Nanobody design against the transcriptional antiterminator Rof

An aspartate in a loop near the N terminus marks one end of this site on Rof, a protein from Gammaproteobacteria. Beside the loop lies a helix bearing leucine, histidine and tyrosine, and beyond it a strand rich in charged residues. The binder was a nanobody of 120 residues. All structures and binding effects described here are model predictions, not experimental results.

Target sequence: MSDGEDYIPVDCGLYSHYELAIMRGWHLQVTWQDPAGLDHIELLRPRDLQTRDHAEYLIAERGDGERIEIRLDRIREAQRREEGS

Starting nanobody: QVQLVESGGGLVQAGGSLRLSCAASGSSSSLSEVGWYRQAPGKQREVVATSDSGGIAKYADSVKGRFTISRDNDKNTVDLQMNNLKPEDTADYYCRALRFRDEFAFRWYWGQGTQVTVSS

Folding the sequences together gives this model.
């Protein structure tokens, strides 16, 4: 079941920030809220952006290589961190 | 930091109109996307309307044709004109704004909300 009926694509400038981070191999400290309302702060390496089910997702890796997918509208804050931090 | 304060909520009859306003203060000159969200009793918060950094407006299907978002960069305000209101529009309405701190950092800010009640 898609939640895309209530999804509005993010600002083009914001989308481009993620594209740059993927191209450059940057790590981002990402603050995001899961569907249950719980906040998470994680250091992630963004790998891809995907549009599916009428929503946009950040595809990223955690420090141990685990894949994570976060719908873009749930990301509250992100900033670049140095490699190996 | 950025502070967002909503105003303009209240009680209105079905078919009526209200205009909500969101005033941004602090470092608001760097705001990018702004938007309005709502949460009705017993429901999850949902997007109503957004205006991106280029001024392009987008709307939830349930409000298209009835609501209009606008922004005034001189006053640092974001307004939501709500026409032909229906009881199902009853909710707390929240303003949200995106701020870029530099090329590679951003944060979303939320207001405290304003209540809209539409009676039949």
């Amino acid at each position: 079941m898609s939640d895309g009926e209530d999804y509005i694509p993010v600002d083009c400038g914001l989308y481009s920030h993620y594209e740059l981070a993927i191209m450059r191999g940057w790590h981002l400290q990402v603050t995001w809220q899961d569907p249950a309302g719980l906040d998470h702060i994680e250091l992630l390496r963004p790998r891809d952006l995907q549009t599916r089910d009428h929503a946009e997702y950040l595809i990223a890796e955690r420090g141990d290589g685990e894949r994570i997918e976060i719908r873009l509208d749930r990301i509250r804050e992100a900033q670049r961190r140095e490699e190996g931090s | 930091q950025v502070q967002l304060v909503e105003s303009g909520g209240g009680l209105v009859q079905a078919g009526g109109s209200l205009r909500l306003s969101c005033a941004a203060s602090g470092s608001s000159s760097s705001l990018s996307e702004v938007g309005w969200y709502r949460q009705a009793p017993g429901k999850q918060r949902e997007v109503v309307a957004t205006s991106d950094s280029g001024g392009i407006a987008k709307y939830a299907d349930s409000v298209k044709g009835r609501f209009t978002i606008s922004r005034d960069n001189d006053k640092n305000t974001v307004d939501l004109q709500m026409n032909n209101l229906k009881p199902e529009d009853t909710a707390d309405y929240y303003c949200r704004a995106l701020r870029f701190r530099d090329e590679f950092a951003f944060r979303w800010y939320w207001g405290q909300g304003t209540q809209v009640t539409v009676s039949s």

Residues are numbered sequentially along each chain, not by an antibody scheme. In the starting model, the nanobody's CDR3 loop ran along the target strand, with Phe104, Phe106 and Trp108 forming backbone hydrogen bonds to Rof's Arg80, Ala78 and Arg76, respectively. Glu33 of CDR1 and Asp52 and Ser53 of CDR2 gathered around the aspartate, Rof's Asp11. Each step changed the nanobody and was compared with the best design so far, called the reference.

Step 1. Phe104→Leu and Phe106→Gly together gave a predicted loss. In the reference, Phe104 had rested against Rof's Trp26 and Arg80, while Phe106 lay among Leu14, Tyr18, Ile75, Glu77 and Ala78. The variant could not be placed reliably on the target. Shrinking one side chain and deleting the other probably removed too much nonpolar surface, and glycine may also have loosened the strand pairing. The swaps were discarded.

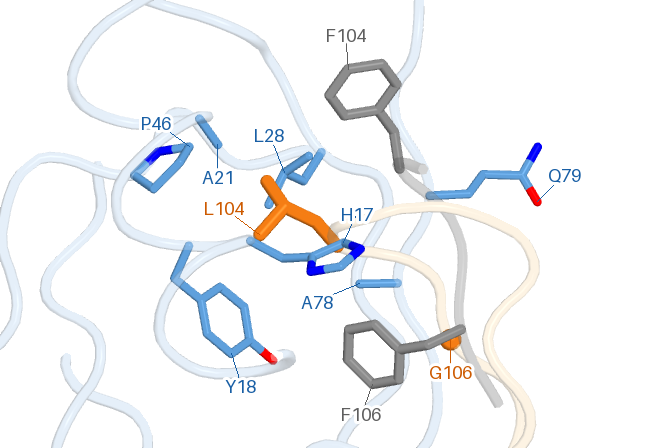
Phe104→Leu and Phe106→Gly laid onto the earlier pose near Rof's Tyr18, Leu28 and Ala78, with old side chains gray, new ones orange and target residues blue. Throughout, dashed lines are the polar contacts of just the one model drawn; only those that persist from model to model count as bonds in the text.

Step 2. Ala57→Ile, in CDR2, left predicted binding essentially unchanged. Neither side chain made steady contact with Rof, so the added bulk had no partner there. Elsewhere, framework residue Val47 lost its contact with the target's Asp6, at no evident cost. The reference was retained.

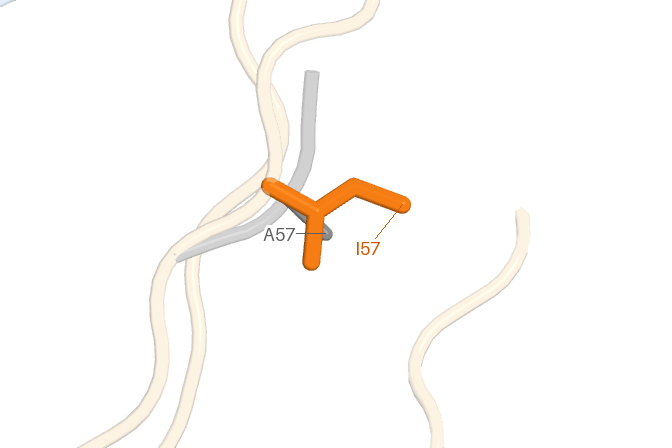
Ala57→Ile, with no target residue close enough to be drawn.

Step 3. With Phe106→Ile, predicted binding was about the same. Isoleucine kept the backbone hydrogen bond to Rof's Ala78 and still packed against Leu14 and Ala78, but no longer reached Tyr18, Ile75 or Glu77. Meanwhile, the nanobody's Phe104 picked up contacts with Tyr18 and Ala78, which may have compensated. An aromatic ring at 106 thus appeared dispensable when a sizeable hydrophobic group took its place. The reference kept phenylalanine.

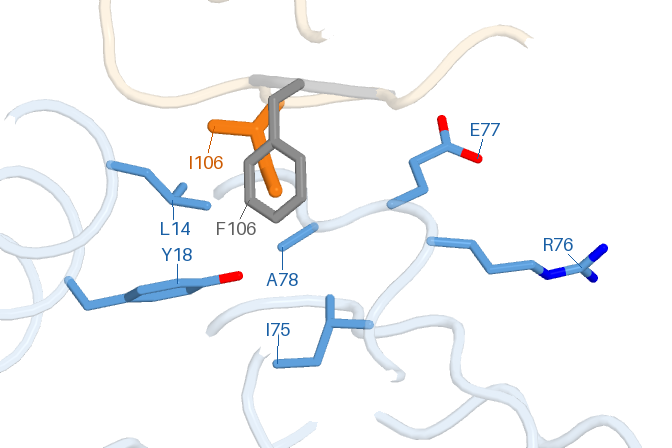
Phe106→Ile beside Rof's Leu14, Tyr18, Ile75 and Ala78.

Step 4. Leu98→Arg, in CDR3, reduced predicted binding. Leu98 had packed against Leu14 on the target helix, and with arginine the model found no convincing arrangement of the complex. Although Rof's Asp11 was nearby as a possible charge partner, the position seemed better suited to a compact nonpolar group than to a long, charged one. Leucine stayed.

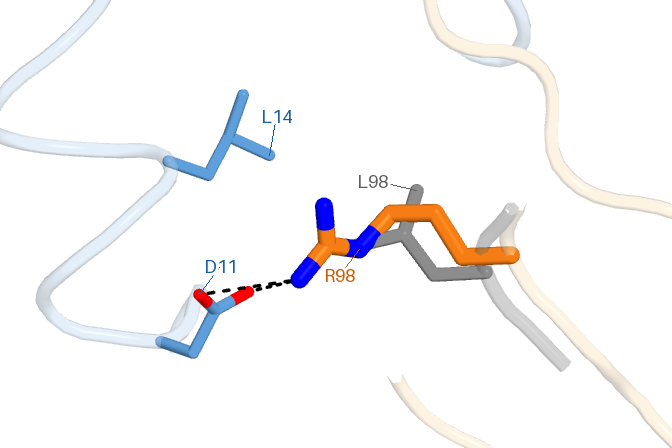
Leu98→Arg near Rof's Asp11 and Leu14.

Step 5. Ser53→Gln combined with Arg107→Leu produced a predicted loss. Ser53 had hydrogen-bonded to Rof's Asp11 through both backbone and side chain, and Arg107 had formed a salt bridge with Glu77 on the strand. Leucine cannot make that bridge, and glutamine may have been too long to reproduce the serine's bond. The variant's position on Rof was uncertain and the two effects could not be separated. Both swaps were dropped.

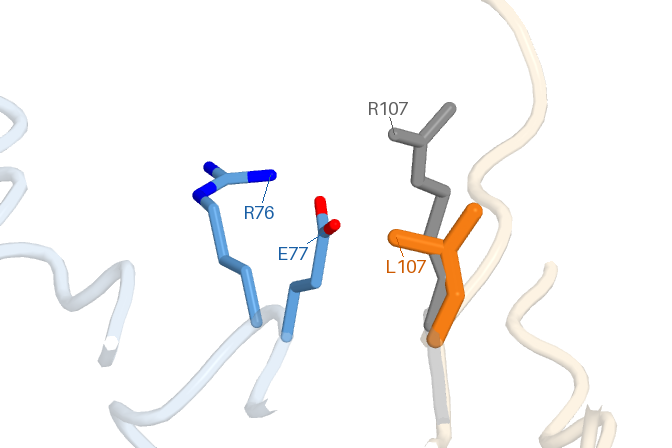
Arg107→Leu beside Rof's Arg76 and Glu77.

Step 6. Glu33→Gln, Lys58→Arg and Ala105→Ser improved predicted binding. Glu33 had bonded to the backbone of Rof's Asp11, but in doing so held one negative charge near another. Neutral Gln33 still packed against Asp11 and formed a hydrogen bond to the backbone of Pro9. Arg58 in CDR2 and Ser105 in CDR3 preserved their predecessors' contacts with Ile8 and Gln79, respectively. Relief of charge repulsion was a plausible cause, though no swap was tested alone. This variant became the reference.

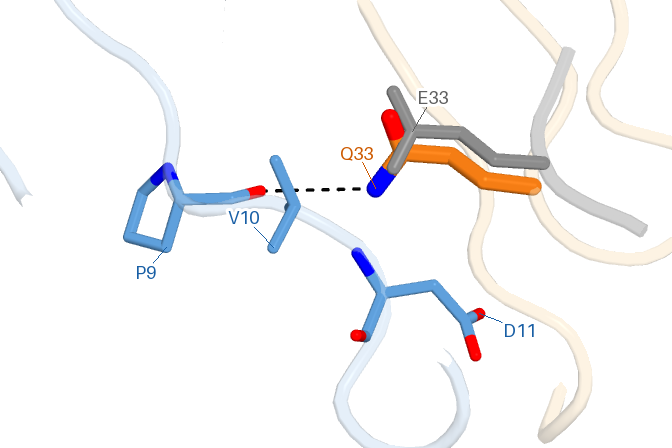
Glu33→Gln next to Rof's Pro9, Val10 and Asp11.

Step 7. Ser32→Gly and Trp108→Tyr brought a predicted gain. Ser32 of CDR1 had been hydrogen-bonded to Rof's Asp11, which glycine only grazed. However, the backbone of Gln33 now bonded to Asp11, and Leu98 packed against it too. Tyr108 retained the tryptophan's backbone hydrogen bond and packing with Arg76. Glycine may have let CDR1 settle more closely around the aspartate, or the smaller ring may have fitted better. Both swaps were carried forward.

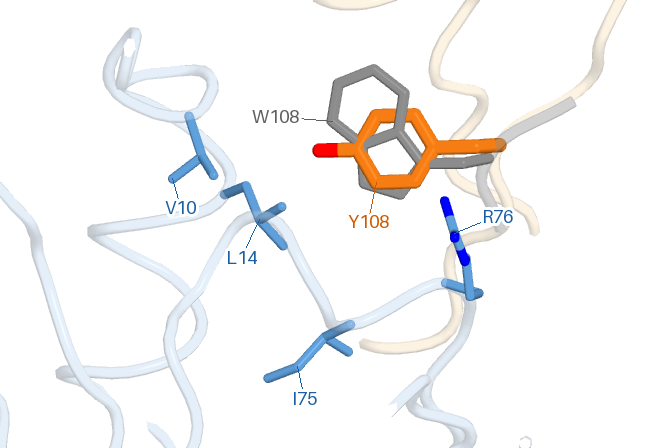
Trp108→Tyr near Rof's Val10, Leu14, Ile75 and Arg76.

Step 8. Gly32→Val, Arg58→Trp and Tyr108→Phe caused a large predicted loss, and no dependable model of the complex emerged. Valine introduced a branched side chain close to Rof's Asp11, tryptophan put a rigid ring where flexible Arg58 had lain against Ile8 and Pro9, and phenylalanine removed the hydroxyl from the residue beside Arg76. Crowding at the target loop was conceivable, but the responsible swap could not be identified. None was kept.

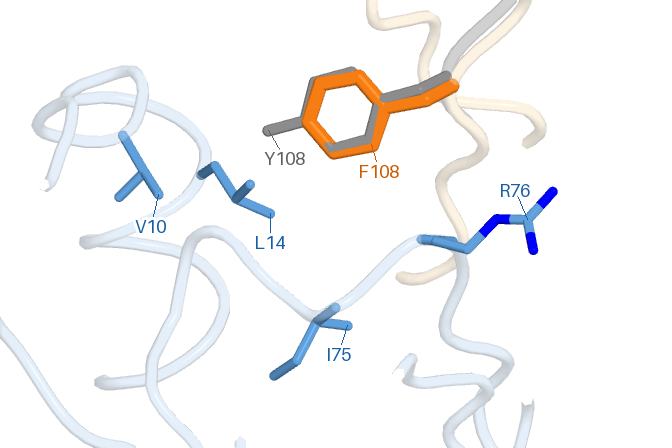
Tyr108→Phe with Rof's Val10, Leu14, Ile75 and Arg76.

Step 9. When Gln33→Glu and Tyr108→Trp restored two starting residues, predicted binding was reduced. Glu33 lacked the glutamine's hydrogen bonds to Rof's Pro9 and Asp11, and both it and Asp52 now held negative charge near Asp11. The nanobody's Thr50 also lost contact with Ile8, and Arg58 with Pro9. Trp108 kept its hold on Arg76 and additionally reached Leu14. The changed contacts suggested repulsion at the target loop, without excluding a cost from tryptophan. The reference stood.

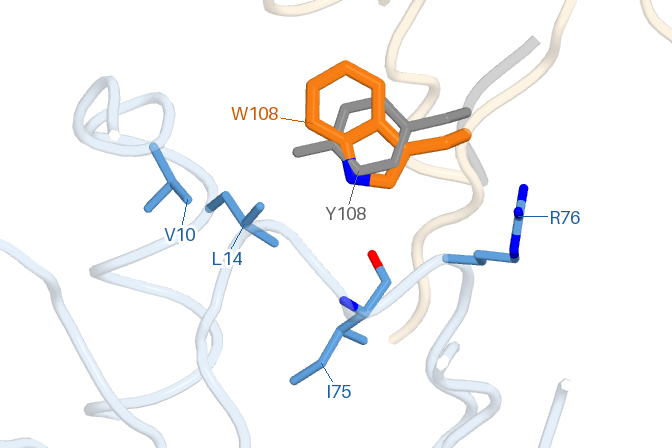
Tyr108→Trp near Rof's Leu14 and Arg76.

Step 10. Gln33→Lys, Arg58→Asn and Phe106→Val sharply reduced predicted binding. The reference had used these positions to engage Rof's Pro9 and Asp11, Ile8 and Pro9, and the patch around Leu14 and Tyr18, respectively. The variant could not be positioned with confidence. Lysine might have been expected to attract Asp11, but any such benefit did not rescue a design with shorter side chains at 58 and 106. Valine may have covered too little of the patch where isoleucine had sufficed. All three swaps were set aside.

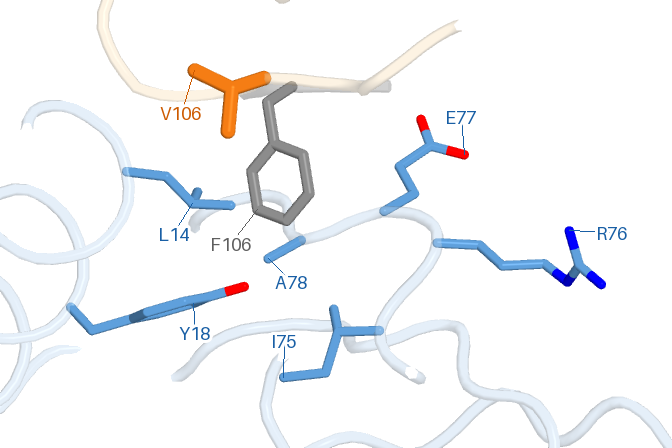
Phe106→Val facing Rof's Leu14, Tyr18, Ile75 and Ala78.

Step 11. Ser29→Phe in CDR1, with Arg99→Ala and Asp102→Ser in CDR3, yielded a predicted gain. None of these positions touched Rof consistently, before or after. Phe104 acquired a contact with the target's Gln79, while Thr50 and Arg58 lost theirs with Ile8. These shifts did not clearly explain the result, which may have reflected an indirect effect on loop shape. The variant became the new reference.

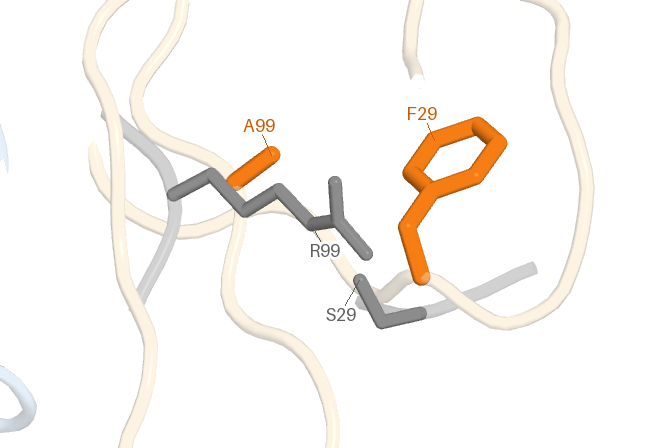
Ser29→Phe and Arg99→Ala, with the old binder laid onto the new pose and no target residue near enough to be drawn.

Step 12. Ile56→Thr, Ala57→Ile and Glu103→Asp made no appreciable difference to predicted binding. The two CDR2 positions had no steady target contact, and Asp103 in CDR3, like the glutamate, only brushed Rof's Arg80. The nanobody's Asp52 gained packing against Asp11, whereas Phe104 lost its contacts with Tyr18 and Gln79 and its backbone hydrogen bond to Arg80. Opposing effects may have cancelled. The swaps were not adopted.

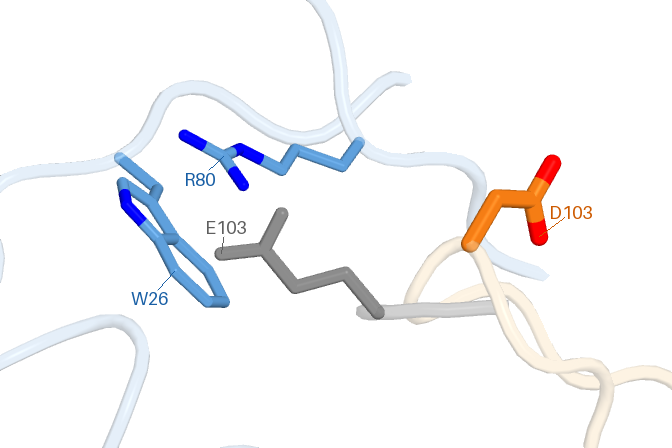
Glu103→Asp near Rof's Trp26 and Arg80.

Step 13. Gln33→Glu, Ala99→Leu and Tyr108→Trp resulted in a predicted loss. This time Glu33 retained the backbone hydrogen bond to Rof's Asp11, but again brought like charges together. Leu99 made no lasting contact with the target, and Trp108 engaged Arg76 as tyrosine had. Repulsion was the likeliest explanation, as in step 9, although glutamate was accompanied by tryptophan on both occasions. The reference remained in place.

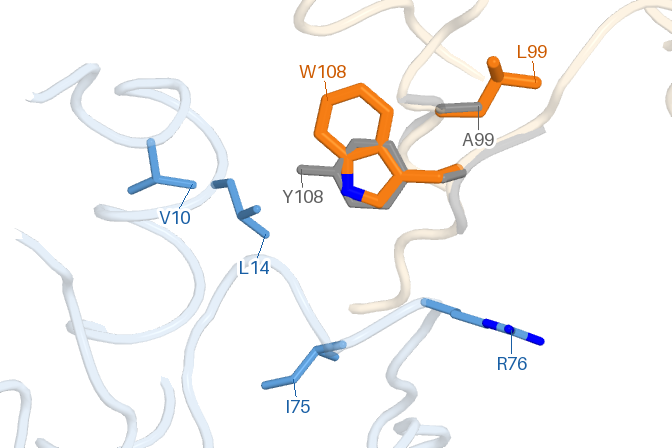
Tyr108→Trp and Ala99→Leu, shown with Rof's Val10, Leu14, Ile75 and Arg76.

Step 14. Ala57→Ile, made alone in the current reference, improved predicted binding. Isoleucine still had no steady contact with Rof, but the nanobody's Asp52 gained packing against Asp11, as it had in step 12. The larger side chain may have adjusted CDR2 from within the nanobody. Since the same swap had been neutral in step 2, its value appeared to depend on the rest of the sequence. It was carried forward.

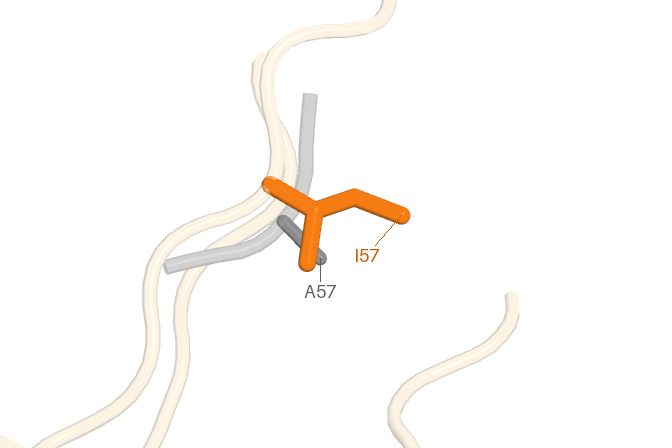
Ala57→Ile, with no Rof residue lying close enough to be shown.

Step 15. Phe106→Tyr together with Tyr108→Pro led to a large predicted loss, leaving no trustworthy binding geometry. Both original residues had paired through their backbones with the target strand, at Ala78 and Arg76. Proline lacks an amide hydrogen and restricts the backbone, so it could have disrupted this pairing. Tyrosine added a hydroxyl that may have been hard to accommodate near Rof's Leu14, Tyr18 and Ile75. Either could have contributed, and neither was retained.

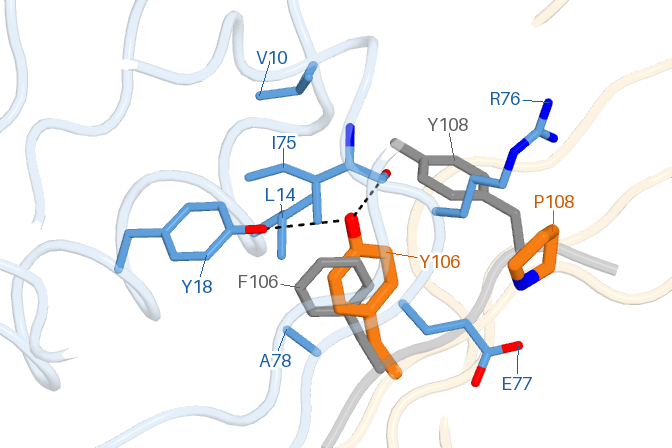
Phe106→Tyr and Tyr108→Pro near Rof's Leu14, Tyr18 and Ile75 through Ala78.

Step 16. Predicted binding was reduced by Ser53→Arg. Arginine preserved the backbone hydrogen bond to Rof's Asp11 but lost the side-chain bond and formed no salt bridge in exchange. Leu98 also lost contact with Asp11. A short hydroxyl group in the right place apparently served better than an opposite charge on a long chain, a reading consistent with the glutamine variant of step 5. Serine was kept.

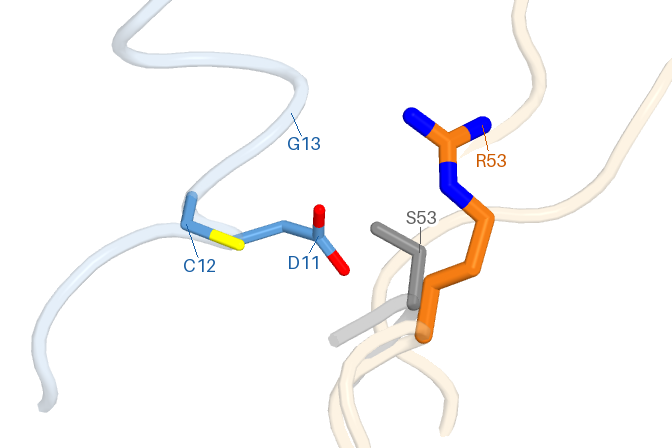
Ser53→Arg beside Rof's Asp11, Cys12 and Gly13.

The best design overall was that of step 14. It carried Ser29→Phe, Ser32→Gly, Glu33→Gln, Ala57→Ile, Lys58→Arg, Arg99→Ala, Asp102→Ser, Ala105→Ser and Trp108→Tyr. Its predicted binding was greatly improved over the start, and its interface was modelled with confidence.

Final nanobody: QVQLVESGGGLVQAGGSLRLSCAASGSSFSLGQVGWYRQAPGKQREVVATSDSGGIIRYADSVKGRFTISRDNDKNTVDLQMNNLKPEDTADYYCRALAFRSEFSFRYYWGQGTQVTVSS

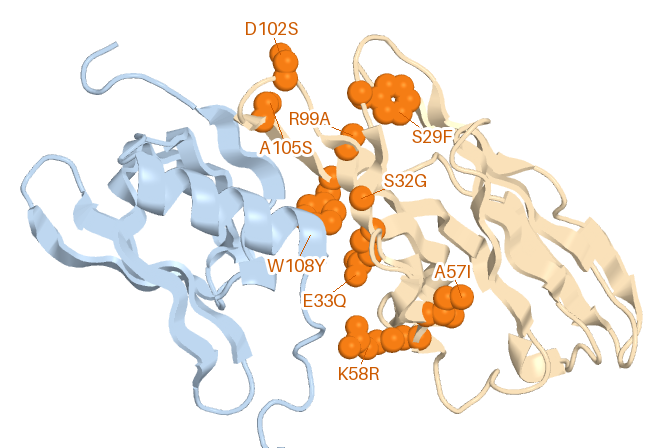
The final complex, with Rof pale blue, the nanobody pale orange and side chains that differ from the start shown as orange spheres.

The predictions favored a CDR3 whose backbone at 104, 106 and 108 paired with Rof's Arg80, Ala78 and Arg76. Hydrophobic side chains covered the adjoining surface: Leu98 and Phe100 against Leu14, Phe104 among His17, Tyr18, Trp26 and Leu28, and phenylalanine or isoleucine at 106. The best design also had Tyr108 against the target's Arg76, and salt bridges from Arg107 to Glu77 and from Glu103 to Arg80.

Around Rof's Asp11, the predictions favored small or neutral residues, namely Gly32, Gln33 and especially Ser53, although Asp52 was tolerated. Val47 and Arg58 covered the target's Ile8 and Pro9, and Ile57 appeared to help indirectly. The clearest swaps to avoid were arginine at 53 or 98, each unfavorable alone. Combined swaps also argued, less directly, against an acid at 33, very small residues at 106, loss of the charge at 107 and proline in the pairing segment.